The target is D,D-heptose 1,7-bisphosphate phosphatase from an unclassified member of candidate division Zixibacteria.

Target sequence: MKAKAVFLDRDGTLIQERGHISVLGQVKFIKGAYTALRKLQNLGFKLIIVSNQSGVARGILTETEVQKVNRYILSELEKRAIKINRIYYCPHHPEYGNQRYLRNCTCRKPGSGMVKQAQKRLNLSAKNSYVIGDKMTDIELAKNIKGKGILVLTGYGKRELSRLNSRRGRPDFVARNLLQAVKWIASNAK

Starting nanobody, numbered sequentially along the chain: QVQLVESGGGPVEAGGSLRLSCAASGRTSSIGTMAWFRQAPGKEREFLSVLILHAGWISIADSVKGRFTMSRDPAKITVYLQMNGLKPEDTAVYYCAAGKGNYGGWFNRPKEYDDWGQGTQVTVSS

This is the structural model for those sequences.
């Protein structure tokens, strides 16, 4: 039987949006994030972080810096008995970068490449899965994998919602923050 | 079933202000969004503002931004439309609408709302 999953954006959803995070001191978890993640675990969801890190393509960040920040996030969550099953990021951009990072890849959200990797490695089902993020690229990703998309109003979410056009899809739910999104998932599972 | 009752309309001189209110009753626990629309004679309903109740998020249409504001009573399902600097072109029937959970940029589509008030007339004289 295929497992159910929540695909989580990193910046603006789990941790405060700070532009391009490169040092550990910039990492601040969104209020209620630990509670939200524990609730998802207790409901039996696999937890996967999927993020676009175009700062790498723009030369603002290195992959080493992204990886260090990601390891720190995992360590802080593990201290609180929260296991992230996988963490993925896309360092590419279709318009910026050197030959290594300038490309139209399949992994940059709303492309489904990172989700497909997680699905294969963890034997996941998209139709019982959610995507939570602060940008409409996350909602479009949810539609592309035939899952449900939740827009959080932390990070860029308020701006994204005010500028939403129907061509990119419609969120299944709009939540004040990650905790509210997870409470909706819990009520929807009934 | 949700009942919506608008109040606070009436005649007002150009440059004046009005505050509309909309009280919801009935199965109000099903309400996800509340919105204000208006309809001038011979025109289609025009979206003015929306509130997502559980998220506290408000959006105001560009055409009235800076003059109109939306708010809610924290204790009950009542929303307000504060209208300042009124112009004769603001003359219309103003409607309150409620939807269950239509989220996104389609807030401006009347068919996305399940319940409507009967409207309150606002008439702005020059």
């Amino acid at each position: 039987m295929k497992a159910k999953a929540v695909f989580l954006d990193r910046d603006g959803t789990l941790i405060q949006e700070r532009g391009h995070i490169s040092v550990l001191g910039q990492v601040k978890f969104i209020k209620g994030a630990y509670t939200a993640l524990r609730k998802l675990q207790n409901l039996g969801f696999k937890l996967i972080i999927v993020s676009n890190q175009s700062g790498v393509a723009r030369g603002i960040l290195t992959e080493t810096e992204v990886q260090k920040v990601n390891r720190y996030i995992l360590s802080e969550l593990e201290k609180r008995a929260i296991k992230i099953n996988r963490i993925y990021y896309c360092p590419h951009h279709p318009e910026y970068g050197n030959q290594r990072y300038l490309r139209n890849c399949t992994c940059r959200k709303p492309g489904s490449g990172m989700v497909k990797q997680a699905q294969k490695r963890l034997n996941l089902s998209a139709k019982n899965s959610y995507v939570i993020g602060d940008k409409m690229t996350d909602i479009e990703l949810a539609k592309n994998i035939k899952g449900k998309g939740i827009l959080v109003l932390t990070g860029y979410g308020k701006r994204e919602l005010s500028r939403l056009n129907s061509r990119r899809g419609r969120p299944d739910f709009v939540a004040r923050n990650l905790l509210q999104a997870v409470k909706w998932i819990a009520s929807n599972a009934k | 079933q949700v009942q919506l009752v608008e109040s606070g309309g009436g005649p007002v001189e150009a440059g004046g202000s009005l505050r509309l209110s909309c009280a919801a009753s009935g199965r109000t626990s099903s309400i996800g969004t509340m919105a204000w629309f208006r309809q001038a004679p011979g025109k289609e309903r025009e979206f003015l503002s929306v509130l997502i109740l559980h998220a506290g998020w408000i959006s105001i249409a560009d055409s009235v931004k800076g003059r109109f504001t939306m708010s809610r009573d924290p204790a009950k399902i009542t929303v307000y439309l504060q209208m300042n600097g009124l112009k004769p072109e603001d003359t219309a029937v103003y409607y309150c609408a409620a939807g269950k959970g239509n989220y996104g940029g389609w807030f401006n589509r009347p068919k996305e709302y399940d319940d409507w008030g009967q409207g309150t007339q606002v008439t702005v004289s020059s």

All structures and binding effects here are computed rather than measured, and they may be mistaken.

Introduced into the binder, I52M, Y103P, W106Y and F107G give a predicted affinity that is severely compromised. In the starting design, our template, I52 in CDR2 rests against target V174. In CDR3, Y103 lies on target F173 and V174, W106 hydrogen-bonds to target S166 and leans on R170, and F107 covers target L161. The mutant cannot be placed reliably on the target. Glycine removes a hydrophobic ring and proline constrains the backbone, but no single mutation can be blamed.

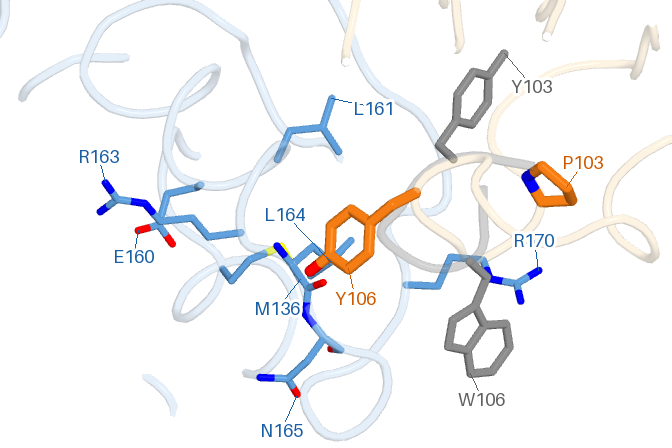
W106Y and Y103P overlaid on the template's pose near target L161, L164 and R170, with old side chains gray, new ones orange and target residues blue. Only one of the repeated predictions is pictured each time, with dashes for its possible hydrogen bonds; the text goes by what most predictions agree on, which may be fewer bonds.

Binding-wise, the A55V, W57L, Y103T mutant is predicted to be badly impaired. Binder A55 only grazes the target, whereas W57 spreads across target L153, K158, L161 and S162. Shrinking both W57 and Y103 may remove too much aromatic surface at once, though there is no dependable pose to check this against.

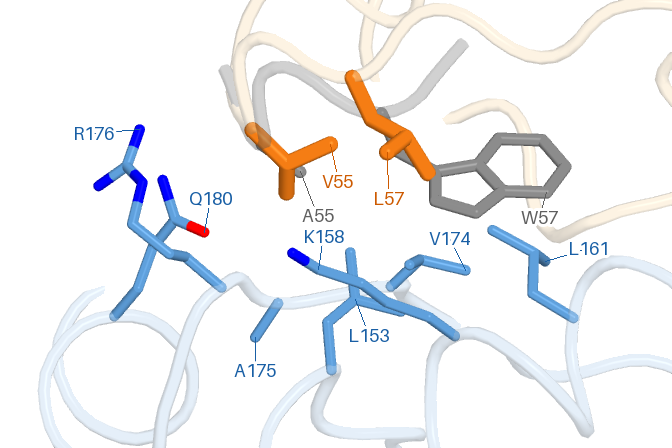
A55V and W57L beside target L153, K158, L161 and R176.

Bottom line on G105S: poorer predicted binding. Binder G105 just brushes target L164, and with serine in its place the model no longer settles on a pose. That faint original contact does not explain the loss.

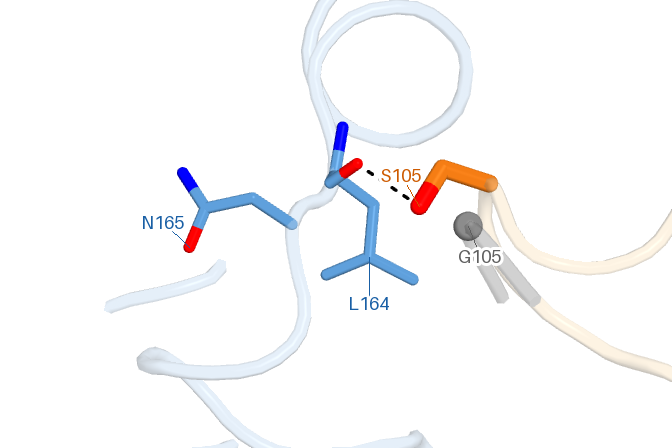
G105S near target L164 and N165.

Together, I52N, Y103F, G104A and R109S give a modelled affinity that is sharply reduced. Asparagine puts a polar group where binder I52 met the hydrophobic target V174, and phenylalanine drops the hydroxyl of Y103. Binder G104 and R109 had only marginal contacts. With no trustworthy pose, these effects cannot be separated.

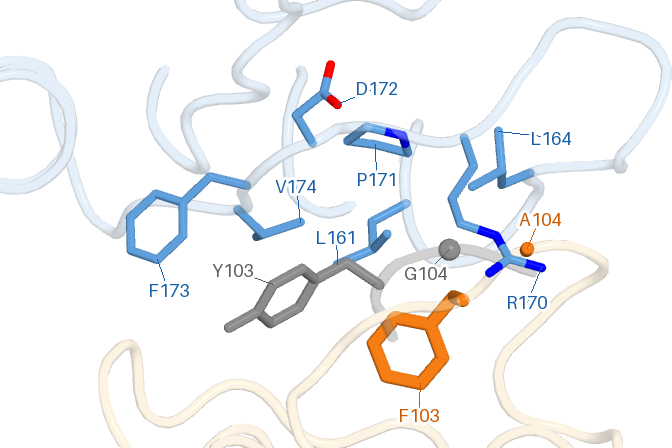
Y103F and G104A overlaid on the template's pose, by target L161, P171, F173 and V174.

In binding terms, the S59L, Y103T, G105S, F107Y mutant is predicted to be improved, and it becomes the template. Binder S59 had no lasting contact, while L59 reaches target S162. T103 gives up the tyrosine's packing on target F173 and V174, sits against D172, and forms a backbone-to-backbone hydrogen bond with V174. That target residue lies in a strand, whose exposed edge is a natural partner for another stretch of main chain.

Binder S105 now hydrogen-bonds to target R170, as binder N102 lets go of it. Y107 trades the phenylalanine's packing for hydrogen bonding to the backbone of target L161 and S162, something its added hydroxyl makes possible. Both Y103T and G105S appeared in weaker mutants earlier, so their value seems to depend on their neighbors.

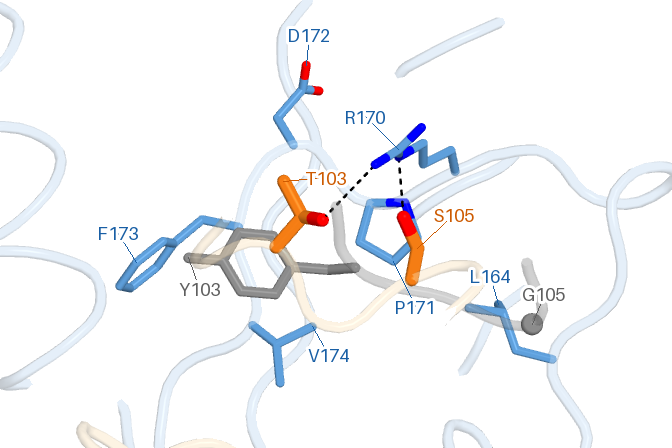
Y103T and G105S alongside target R170, P171, D172 and V174.

The verdict on G104V: weaker predicted binding. Binder G104 lightly touches target L161 and V174, and valine makes a firmer contact with V174. The added packing does not explain the decline. Perhaps the loop needs glycine's flexibility between T103 and S105.

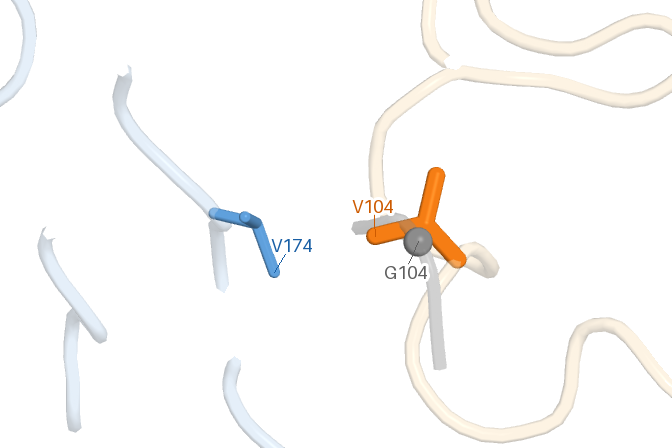
G104V next to target V174.

Placed in the binder, A55V, G56D and W57L give a computed affinity that is improved, and this mutant takes over as the template. Binder A55 had a backbone hydrogen bond to target R176. V55 instead nestles against target L153, A175 and R176, a good setting for a small hydrophobic side chain. D56, like the glycine before it, hardly meets R176, and L57 keeps only K158 from the tryptophan's broad footprint.

Nearby, binder L59 gains contact with target L161, while S105 shifts its hydrogen bond from target R170 to the backbone of P171. A55V and W57L fared badly on the starting design, so L59 may now be covering surface that the tryptophan vacates.

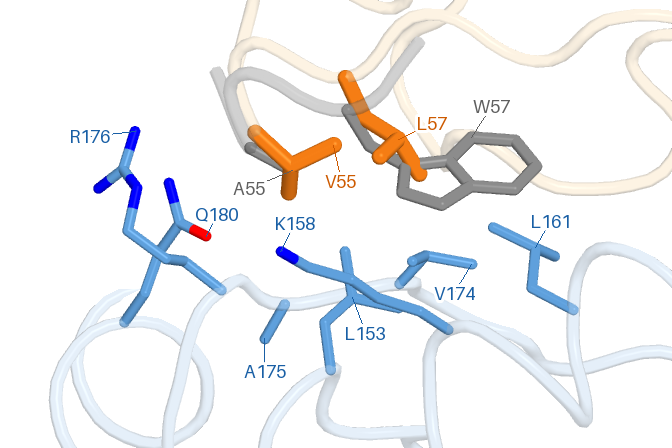
A55V and W57L among target L153, K158, A175 and R176.

For binding, the G104A, S105L, Y107R mutant is predicted to be heavily impaired. Binder A104 makes no persistent contact. L105 touches target L164, R170, P171 and V174, but loses the serine's hydrogen bond to P171. R107 bonds to the backbone of target S162, giving up the tyrosine's bond to L161 and its packing on L161 and L164. Binder T103 also loses its backbone pairing with target V174, which suggests that extra bulk is a poor exchange for a well-seated loop.

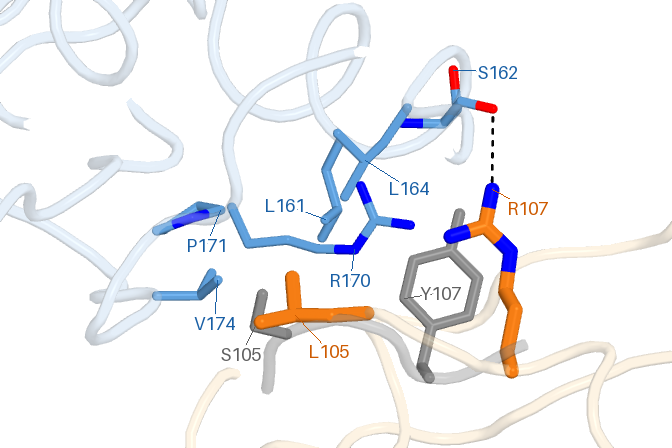
S105L and Y107R with target L161, S162, L164 and P171.

Bottom line on S105N, Y107V and E112P: much poorer predicted binding. All three replace binder residues with polar contacts: S105 to the target P171 backbone, Y107 to the target L161 backbone, and E112 in a salt bridge with target R170. Valine has no hydroxyl and proline no charge, so those side-chain roles cannot survive. No convincing pose emerges.

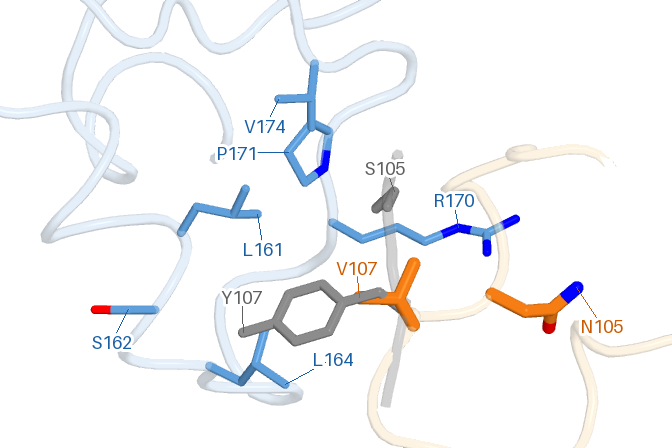
S105N and Y107V overlaid on the template's pose, near target L161, L164 and P171.

Combined, D56E, N102L, T103I and G104M give an expected affinity that is greatly compromised. Binder E56 and L102 lose even the faint contacts of their predecessors, and M104 only skims target L161. I103 lies against target D172 and F173, but the backbone hydrogen bond to V174 is gone. Once again, a mutant that replaces G104 and loses this pairing does badly.

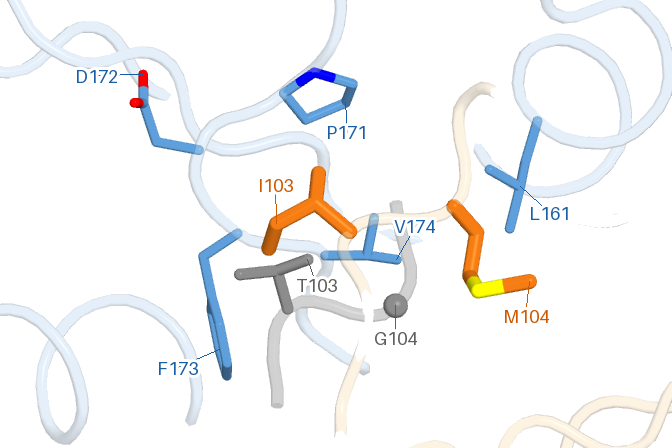
T103I and G104M by target L161, D172, F173 and V174.

Binding-wise, the W106E mutant is predicted to be improved, and it is carried forward as the template. Binder W106 lay against target S166 and R170. Glutamate gives up S166, stays against R170 and adds a salt bridge to it. Since this mutation stands alone, it is good evidence that an opposite charge suits this arginine better than a large ring. The gain comes even though binder R109 now brings its own positive charge close to R170.

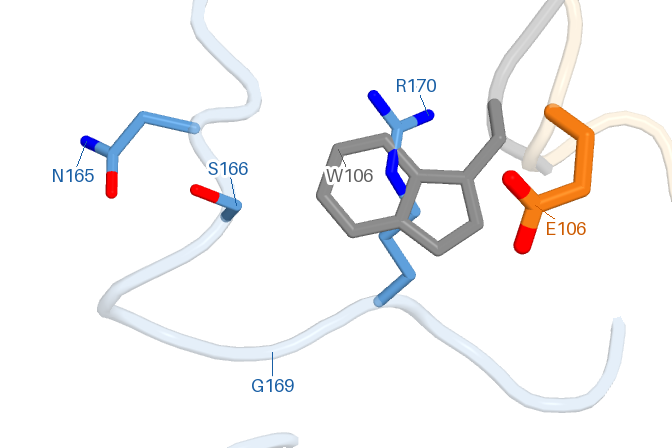
W106E near target S166 and R170.

The result for H54R, L59Y, S105T and Y107W: far weaker predicted binding. Binder H54 rests on target F173, hydrogen-bonds to the V174 backbone, and uses its own backbone to engage R176 and Q180. Arginine there would put a positive charge near target R176. The other mutations enlarge side chains already fitted against target L161, S162 and P171. Repulsion and crowding are both plausible, but the pose is too uncertain to tell.

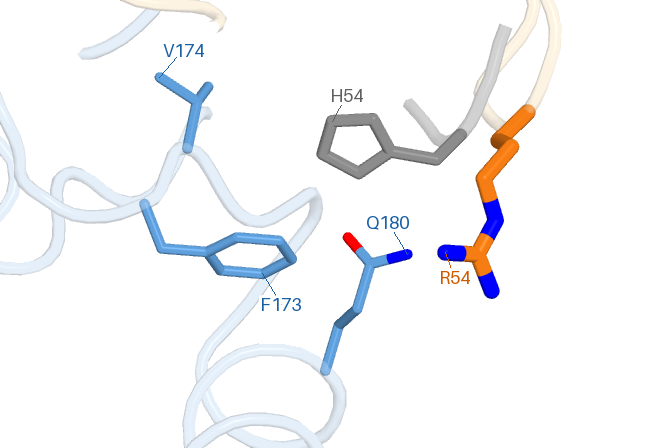
H54R overlaid on the template's pose, beside target F173, V174 and Q180.

Introduced into the binder, D56G, L57K, N102D and S105T give a predicted affinity that is strongly reduced. Binder D56 and N102 had little or no contact to lose. L57, however, sits on target L153 and K158, where lysine would face a like charge, and threonine adds a methyl group where S105 meets target P171. Either could hurt, though the model offers no firm placement.

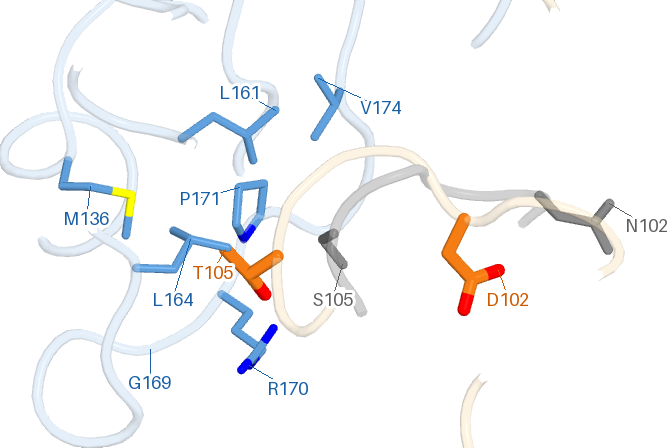
S105T and N102D overlaid on the template's pose, near target R170, P171 and V174.

In binding terms, the S105G, E106W, R109L, D114S mutant is predicted to be impaired. Binder G105 keeps a backbone hydrogen bond to target R170 but loses the serine's hold on P171. W106 still leans on R170, without the salt bridge. L109 removes the like charge near R170 along with most of that contact, and binder position 114 stays clear of the target. Any relief from repulsion apparently fails to cover the losses.

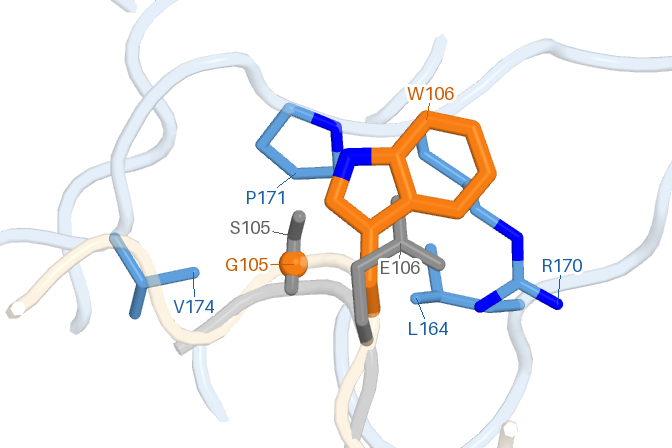
S105G and E106W with target L164, R170 and P171.

Bottom line on T103V, S105G, N108D and R109K: poorer predicted binding. Binder D108 turns the asparagine's hydrogen bond with target R170 into a salt bridge, and K109 drops out of contact, both seemingly helpful for charge. But V103 moves from target D172 to F173 and loses the backbone pairing with V174, while G105 again releases P171. Those anchors probably matter more than another salt bridge.

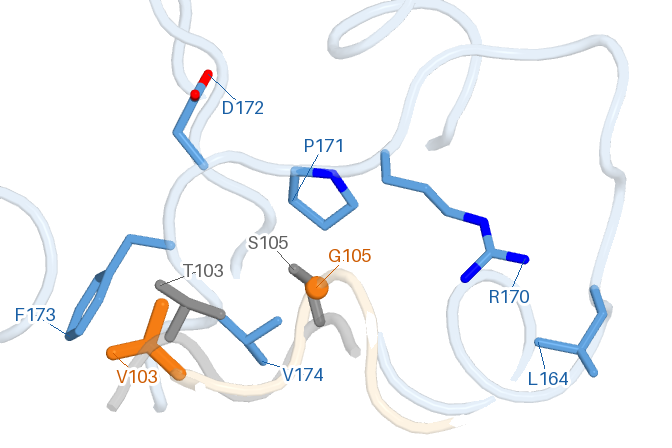
S105G and T103V among target R170, P171, F173 and V174.

The best design overall is the W106E template, which carries A55V, G56D, W57L, S59L, Y103T, G105S, W106E and F107Y. It has a confidently modelled interface and is predicted to bind far better than the starting nanobody.

Final sequence: QVQLVESGGGPVEAGGSLRLSCAASGRTSSIGTMAWFRQAPGKEREFLSVLILHVDLILIADSVKGRFTMSRDPAKITVYLQMNGLKPEDTAVYYCAAGKGNTGSEYNRPKEYDDWGQGTQVTVSS

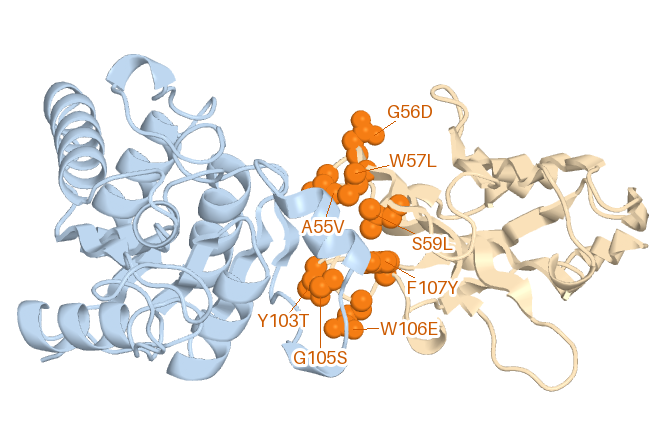
The whole final complex, with the target pale blue, the binder pale orange and side chains that differ from the start as orange spheres.

For this target, the predictions favor a CDR2 that keeps H54 against target F173, V174, R176 and Q180. Beside it, they favor aliphatic side chains: valine at binder position 55 and leucines at 57 and 59, covering target L153, A175, K158 and L161.

In CDR3, they favor hydrogen bonds to the target's backbone: T103 to V174, S105 to P171, and Y107 to L161, with the tyrosine also packing on L161 and L164. Glycine is preferred at binder position 104. Target R170 is best met by glutamate at binder position 106, the clearest single gain, with N108 hydrogen-bonding alongside.

The predictions argue against adding a side chain at 104, or trading the small polar residues at 103 and 105 for hydrophobic ones. More tentatively, they discourage new positive charges at 54 and 57, near target R176 and K158. Most of these preferences come from mutations made in groups, so they are best treated as a set that works together.